User: The target is a YukD family type VII secretion protein from Ligilactobacillus.

Target sequence: MDEQLIRIGLKYAGTVYDLQVSKKTTLKLLAEQLGPALAVVNVNLPAKFELHLLNKALTLDENVPLQAYPLGNGDQFEVSVRKENDDDK

Starting nanobody, numbered sequentially: EVQLLESGGGEVQPGGSLRLSCAASGFTVGDSDMSWYRQAPGKQREWVSYIKSDGSTDYAESVKGRFTISRDNAKNTLYLQMSSLRAEDTAVYYCAKTDVAGIVGDITAFSHVWGQGTLVTVKP

Structure prediction before any mutation:
């Protein structure tokens, strides 16, 4: 198993998409790349969204690399839409 | 042309075992990356296991130690041996041929050809 890579599921609109990502990425960078990445498989994400880790009691800082957390292959994230927070950033 | 047909599902008691099969046509299982997924009633599809063309395997944490993925290249068939089954394993199980669809930045996206699924029910 490549120590730098992790296989994750991305839940969006009732479907989970299978992705492989670098553990050195952050949720912030991942969110920036997801739109184009899913477009390759004909999936259109909303322009603005958040990622939430499912089924684990972990709070992830969006600017900290995934490798700093006890994440494993098969962990899932959910795409959430939050319009009211877009202006605060 | 590419077709996958799952079989071997059924009803089983907790702690029991089943072996699922996936007969493939239109491609060579041994030269492909293959996966099992499952979808429980009212839930999203989740990844279960993966076998790469080189034979390396991996499993979701929820099934590790209880499920074993394998293949028989002479029969062009993928298997999932399930043991120590629990109620939460109740789902439709799907076989998939998995290909890289693209790479964008740090992300590899996959595409799949899916079978029709086989139902596994673990009775309480």
């Amino acid at each position: 198993m490549d120590e730098q890579l992790i296989r994750i599921g991305l839940k969006y609109a009732g479907t989970v998409y299978d992705l492989q990502v670098s553990k050195k990425t952050t949720l912030k960078l991942l969110a920036e790349q997801l739109g184009p990445a899913l477009a390759v498989v004909n999936v259109n994400l909303p322009a603005k969204f958040e990622l939430h880790l499912l089924n684990k009691a972990l709070t992830l800082d969006e600017n900290v690399p995934l490798q700093a957390y006890p994440l494993g292959n098969g962990d899932q994230f959910e795409v959430s839409v939050r319009k009211e927070n877009d202006d605060d950033k | 042309e590419v077709q996958l047909l799952e079989s071997g599902g059924g009803e089983v008691q907790p702690g029991g075992s089943l072996r699922l099969s996936c007969a493939a046509s239109g491609f060579t299982v041994g030269d492909s990356d293959m996966s099992w997924y499952r979808q429980a009633p009212g839930k999203q599809r989740e990844w279960v296991s993966y076998i790469k063309s080189d034979g390396s395997t991996d499993y979701a944490e929820s099934v590790k130690g209880r499920f074993t993925i394998s293949r028989d290249n002479a029969k062009n068939t993928l298997y999932l041996q399930m043991s120590s089954l629990r109620a939460e394993d109740t789902a439709v199980y799907y076989c998939a041929k998995t290909d890289v669809a693209g790479i964008v930045g740090d992300i590899t996206a996959f595409s799949h050809v899916w079978g029709q699924g086989t139902l596994v029910t673990v009775k309480p």

Model: Every structure and binding outcome here comes from computation rather than measurement.

User: Binder Tyr50 grazes target Arg7. If the binder carries tyrosine 50 to phenylalanine, does binding get stronger?

Model: No, predicted binding stays about the same, and the starting design remains the parent, the best so far. Phe50 rests against target Arg7, suggesting that the hydroxyl adds little here.

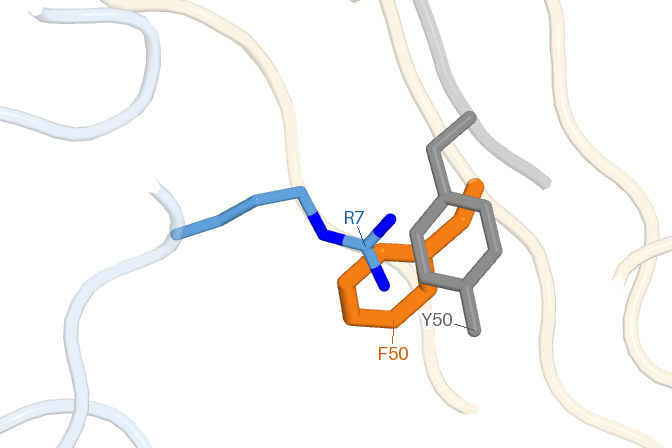
Tyrosine 50 to phenylalanine beside target Arg7, with the old side chain gray, the new one orange and target residues blue. Dashes in these pictures mark polar contacts in a single prediction; the text counts only contacts that most of the models share.

User: Binder Gly102 skims target Val40, Val104 lies against target Pro36 and Ala37, and Ile107 nestles among target Leu19, Val21, Leu30, Gln33, Leu34 and Ala37. Does combining glycine 102 to phenylalanine, valine 104 to tyrosine and isoleucine 107 to serine in CDR3 gain or lose affinity?

Model: It loses a great deal of predicted affinity, so the parent stays. No reliable pose emerges. Small, polar serine plausibly leaves a hydrophobic patch unfilled, but the two new rings could also be responsible.

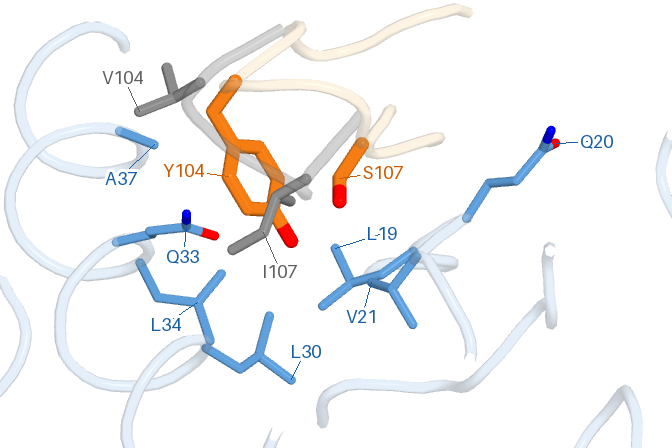
Isoleucine 107 to serine and valine 104 to tyrosine, with target Leu19, Val21, Leu30, Leu34 and Ala37.

User: Binder Asp106 makes backbone hydrogen bonds with target Ser22 and Gln33, as Thr108 does with target Gln20. Does binding improve with aspartate 106 to asparagine, threonine 108 to asparagine and, again, valine 104 to tyrosine?

Model: No, predicted binding declines, and the parent stays. Tyr104 adds contact with target Gln33 and Asn108 adds a hydrogen bond to target Gln20, but Asn106 loses both backbone bonds. That loss may outweigh the gains, though no substitution is isolated.

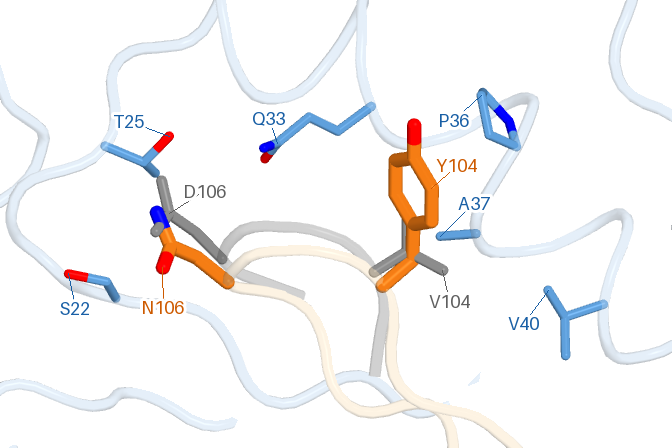
Aspartate 106 to asparagine and valine 104 to tyrosine, with target Ser22, Gln33, Pro36 and Ala37.

User: In CDR3, Ala101 only brushes target Val40 and Val41. Up, down or flat: how does alanine 101 to phenylalanine affect binding?

Model: Down, by prediction, so it is dropped. Phe101 leans on target Val41 and bonds to target Asp18 appear elsewhere, but binder Asp106 loses its backbone bond with target Ser22. Accommodating the ring may shift the loop.

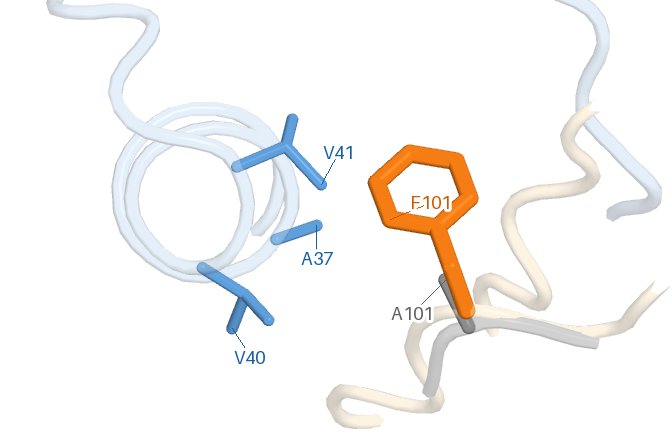
Alanine 101 to phenylalanine, with target Ala37, Val40 and Val41.

User: CDR3's Phe110 covers target Arg7, Asp18, Leu19 and Gln20. With phenylalanine 110 to leucine, does the binder hold on more firmly?

Model: Yes, more firmly in the model, and this variant becomes the parent. Leu110 gives up target Gln20 but pairs its backbone with that of target Asp18, to which binder His112 also hydrogen bonds. The smaller side chain probably lets the loop settle against the target strand, even though binder Asp106 lets go of target Ser22.

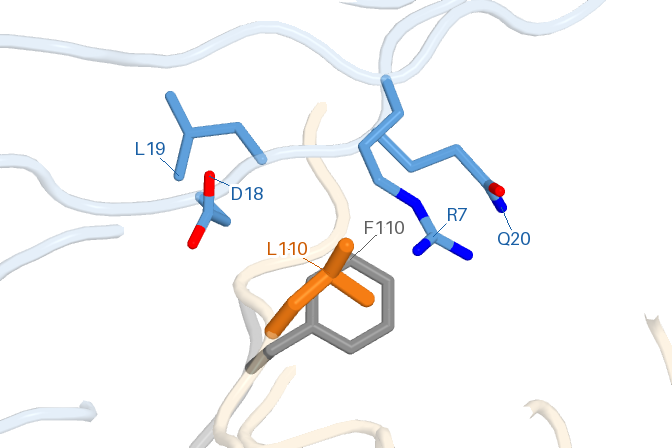
Phenylalanine 110 to leucine, with target Arg7, Asp18, Leu19 and Gln20.

User: Ser56 in CDR2 has no consistent target contact. Does serine 56 to isoleucine strengthen binding?

Model: No, computed binding is about the same, and the parent stays. Ile56 also finds no lasting partner, which probably explains this. A salt bridge appears between binder Arg45 and target Asp18 without evident benefit.

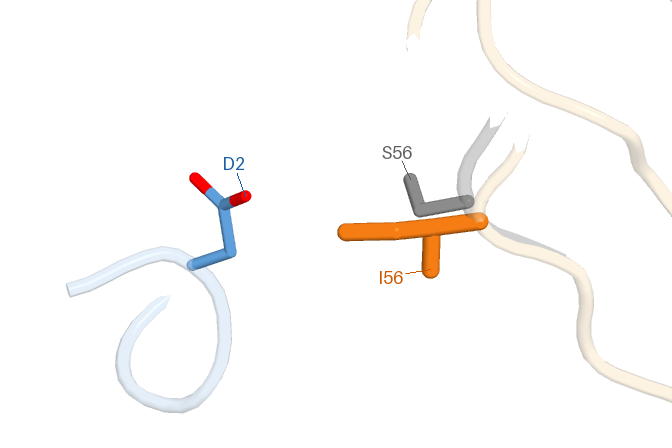
Serine 56 to isoleucine, with target Asp2.

User: CDR3's Gly105 lightly touches target Gln33. Does glycine 105 to asparagine gain or lose affinity?

Model: Neither; predicted affinity is conserved, and the parent is kept. Asn105 lies against target Gln33, while binder Asp106 loses its backbone bond to that residue, so the changes may cancel.

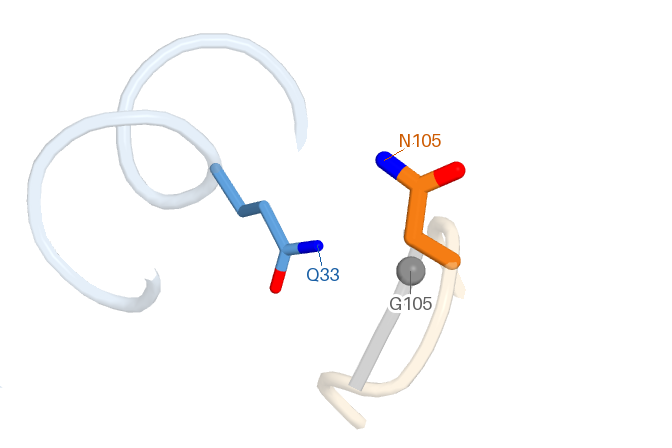
Glycine 105 to asparagine, with target Gln33.

User: Binder Tyr50 now rests on target Arg7, while Gly105 grazes target Gln33 and Asp106 bonds to it. Do tyrosine 50 to arginine, glycine 105 to serine and aspartate 106 to glutamate together improve on the parent?

Model: No, modelled binding declines, so none is kept. Ser105 contacts target Gln33, but Glu106 loses the backbone bond, and Arg50 puts a positive charge beside target Arg7. Either repulsion or the loosened loop could account for the decline.

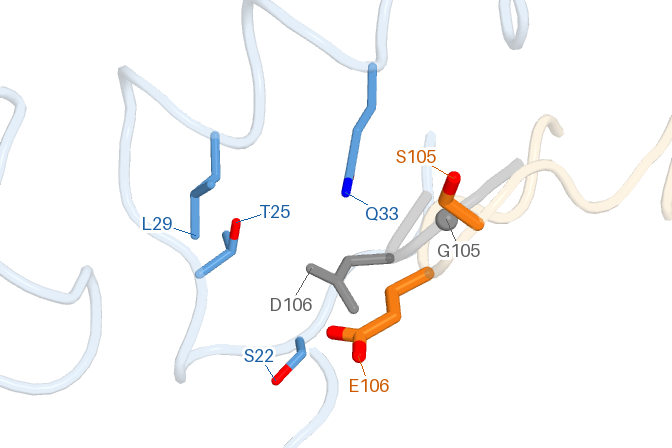
Aspartate 106 to glutamate and glycine 105 to serine, with target Ser22 and Gln33.

User: Thr98 in CDR3 just reaches target Arg7. Is binding up, down or flat with threonine 98 to aspartate?

Model: Up, in the prediction, making this the new parent. Asp98 forms a salt bridge with target Arg7, and binder Tyr37 gains a hydrogen bond to the same arginine, though binder Tyr50 no longer rests on it. The complementary charge probably holds the arginine among several partners.

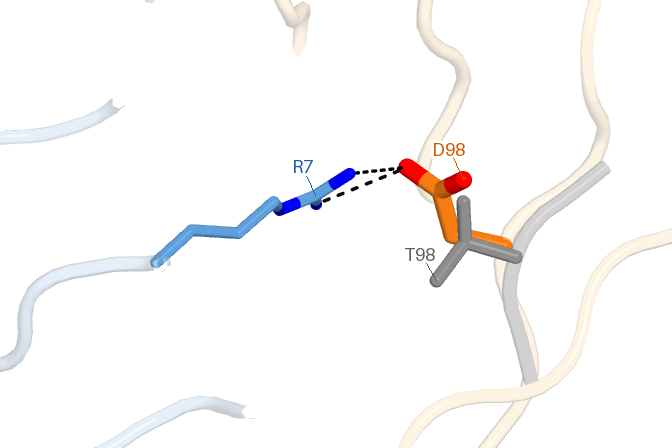
Threonine 98 to aspartate, with target Arg7.

User: Binder Leu110 contacts target Arg7 and Asp18, bonding to the latter's backbone. Does reverting leucine 110 to phenylalanine give a firmer hold?

Model: No, the predicted hold is far weaker, so leucine stays. Phe110 keeps the backbone bond and adds target Leu19 and Gln20, but binder Ser35 and Tyr37 lose their hydrogen bonds to target Arg7. The ring may crowd the arginine's surroundings, so touching more residues need not help.

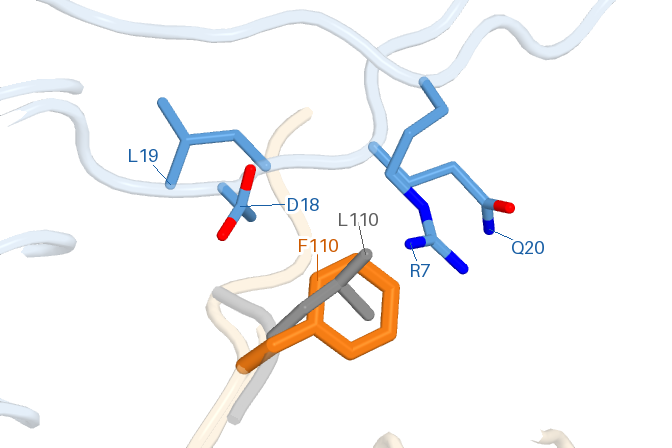
Leucine 110 to phenylalanine, with target Arg7, Asp18, Leu19 and Gln20.

User: Binder Gly102 skims target Val40, and Thr108 pairs with target Gln20. If glycine 102 to alanine and threonine 108 to asparagine accompany leucine 110 to phenylalanine, does binding get stronger?

Model: No, it is predicted to weaken sharply, and the parent stands. Ala102 meets target Val40, Asn108 adds a hydrogen bond to target Gln20, and Phe110 spreads as before. Phenylalanine is the likely cause, given its effect alone, although no bonds to target Arg7 are lost here and the contacts do not explain the drop.

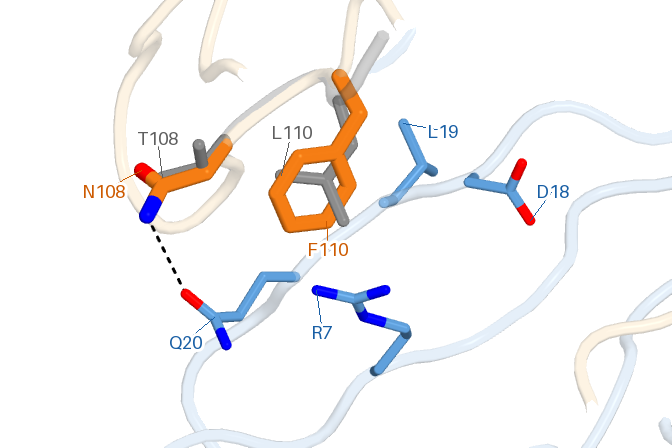
Leucine 110 to phenylalanine and threonine 108 to asparagine, with target Arg7, Asp18 and Gln20.

User: Binder Asp98 makes the salt bridge with target Arg7. Does aspartate 98 to glutamine gain or lose affinity?

Model: It loses much of its computed affinity, so aspartate stays. Gln98 still hydrogen bonds to target Arg7, but binder Ser35 loses its bond there, as does binder Tyr50 with target Asn73. Since neutral threonine also does worse than aspartate, the negative charge appears to matter.

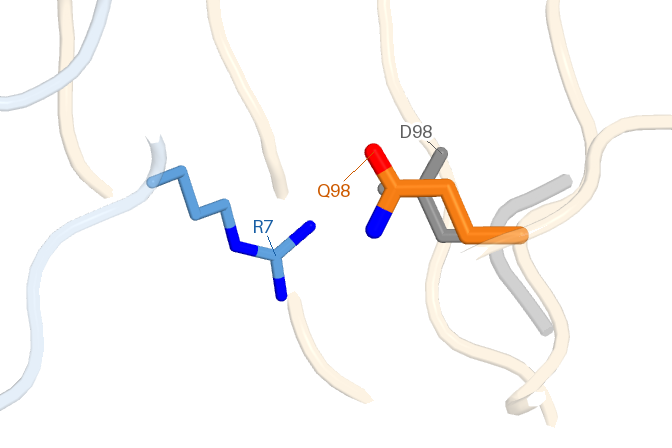
Aspartate 98 to glutamine, with target Arg7.

User: CDR2's Asp54 and Thr57 lack stable target contacts, and CDR3's Ala109 brushes target Asp18, Leu19, Ala37 and Val41. Does binding improve with aspartate 54 to threonine, threonine 57 to isoleucine and alanine 109 to valine?

Model: Yes, predicted binding improves, and all three enter the parent. Val109 fits against target Leu19 and Ala37, Thr54 grazes target Asp2, and Ile57 has no steady partner. Binder Lys52 gains a salt bridge with target Asp2. Valine may fill a hydrophobic gap between strand and helix, and removing a negative charge near target Asp2 may help, but the credit cannot be divided.

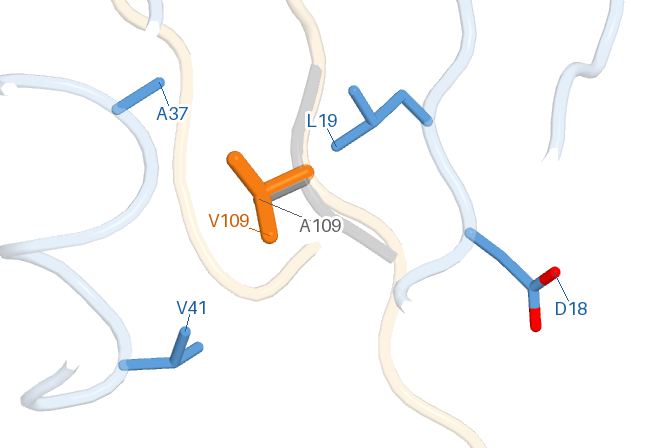
Alanine 109 to valine, with target Asp18, Leu19, Ala37 and Val41.

User: Binder Thr54 has that glancing contact with target Asp2. Up, down or flat for threonine 54 to isoleucine?

Model: Flat, by prediction, leaving the parent unchanged. Ile54 makes no lasting contact, and the bridge from binder Lys52 to target Asp2 disappears, suggesting that it contributes little.

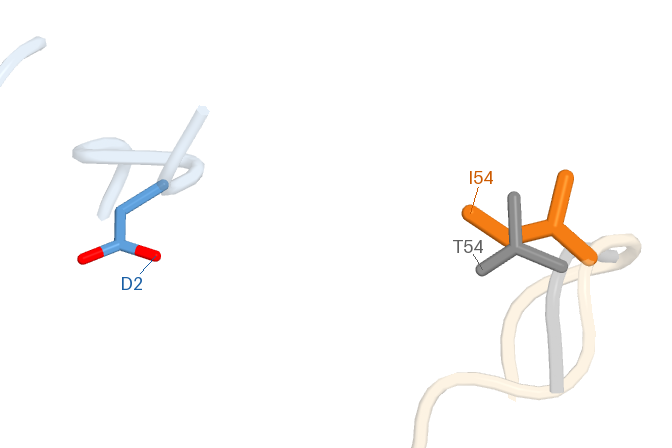
Threonine 54 to isoleucine, with target Asp2.

User: Binder Leu110 still sits against target Arg7 and Asp18. With leucine 110 to tryptophan, does the binder grip more firmly?

Model: No, far less firmly in the model, and leucine is retained. Trp110 extends to target Leu19 and Gln20, while binder Tyr37 loses its hydrogen bond to target Arg7. As with phenylalanine, an aromatic ring seems too bulky for this site.

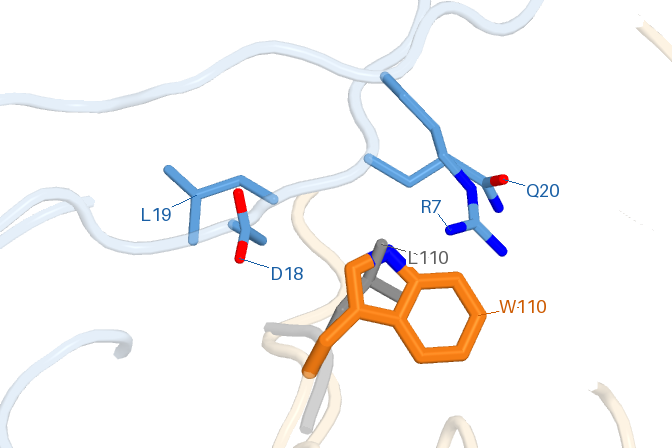
Leucine 110 to tryptophan, with target Arg7, Asp18, Leu19 and Gln20.

User: Binder Ser56 now hydrogen bonds to target Asp2. Does serine 56 to asparagine make binding stronger?

Model: No, expected binding stays about level, so the parent remains. Asn56 keeps that bond, while binder Lys52 loses its salt bridge to target Asp2. This edge of the interface seems tolerant.

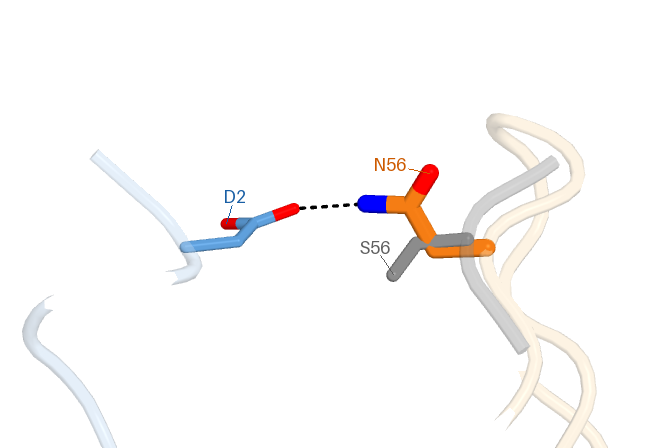
Serine 56 to asparagine, with target Asp2.

User: Binder Asp58 hydrogen bonds to target Asn73, Val104 rests on target Pro36 and Ala37, and Val109 on target Leu19 and Ala37. Does combining aspartate 58 to serine, valine 104 to threonine and valine 109 to glycine gain or lose affinity?

Model: It loses predicted affinity heavily and is set aside. Ser58 and Thr104 preserve their predecessors' contacts, but Gly109 only skims target Asp18 and Leu19. Lost hydrophobic packing and a more flexible backbone are plausible causes, though the other substitutions may contribute.

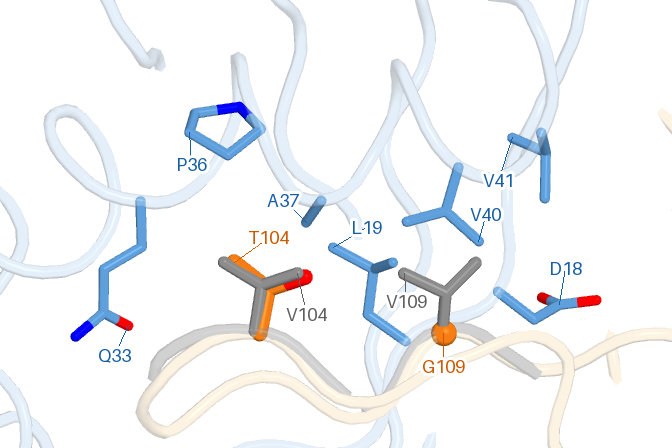
Valine 104 to threonine and valine 109 to glycine, with target Asp18, Leu19, Pro36 and Ala37.

User: Which design is best overall?

Model: The current parent, which has a confidently modelled interface and far better predicted binding than the start. It carries aspartate 54 to threonine, threonine 57 to isoleucine, threonine 98 to aspartate, alanine 109 to valine and phenylalanine 110 to leucine.

Final sequence: EVQLLESGGGEVQPGGSLRLSCAASGFTVGDSDMSWYRQAPGKQREWVSYIKSTGSIDYAESVKGRFTISRDNAKNTLYLQMSSLRAEDTAVYYCAKDDVAGIVGDITVLSHVWGQGTLVTVKP

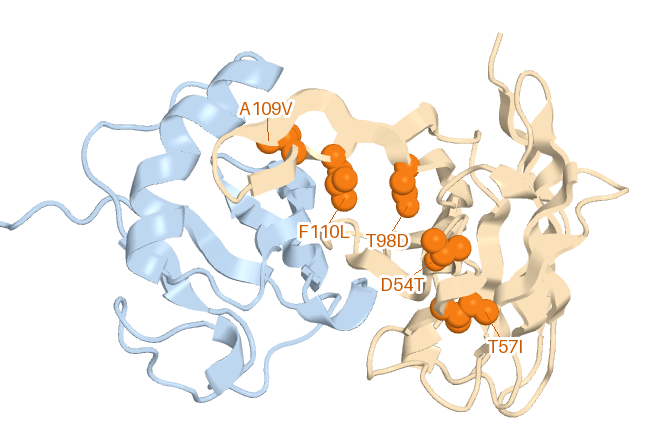
The whole final complex, with the target pale blue, the binder pale orange and side chains that differ from the start as orange spheres.

User: What does this target want from a binder?

Model: The predictions favor a negative charge at binder position 98 facing target Arg7, supported by hydrogen bonds from binder Ser35 and Tyr37, and a medium aliphatic side chain, leucine, at 110. Single substitutions support both choices.

They also favor a CDR3 whose backbone pairs with target Asp18 and Gln20, while hydrophobic Ile107 and Val109 fill the space between target Leu19 and the helix bearing Ala37. Evidence for those two side chains comes only from combined substitutions. Binder Trp47, Tyr50 and Asp58 complete the interface around target Asn73, and binder positions 54 and 56 appear tolerant.

The predictions argue against aromatic rings at binder positions 101 and 110 and a neutral residue at 98. More tentatively, they disfavor shrinking 107 or 109, replacing Asp106, or placing a positive charge beside target Arg7.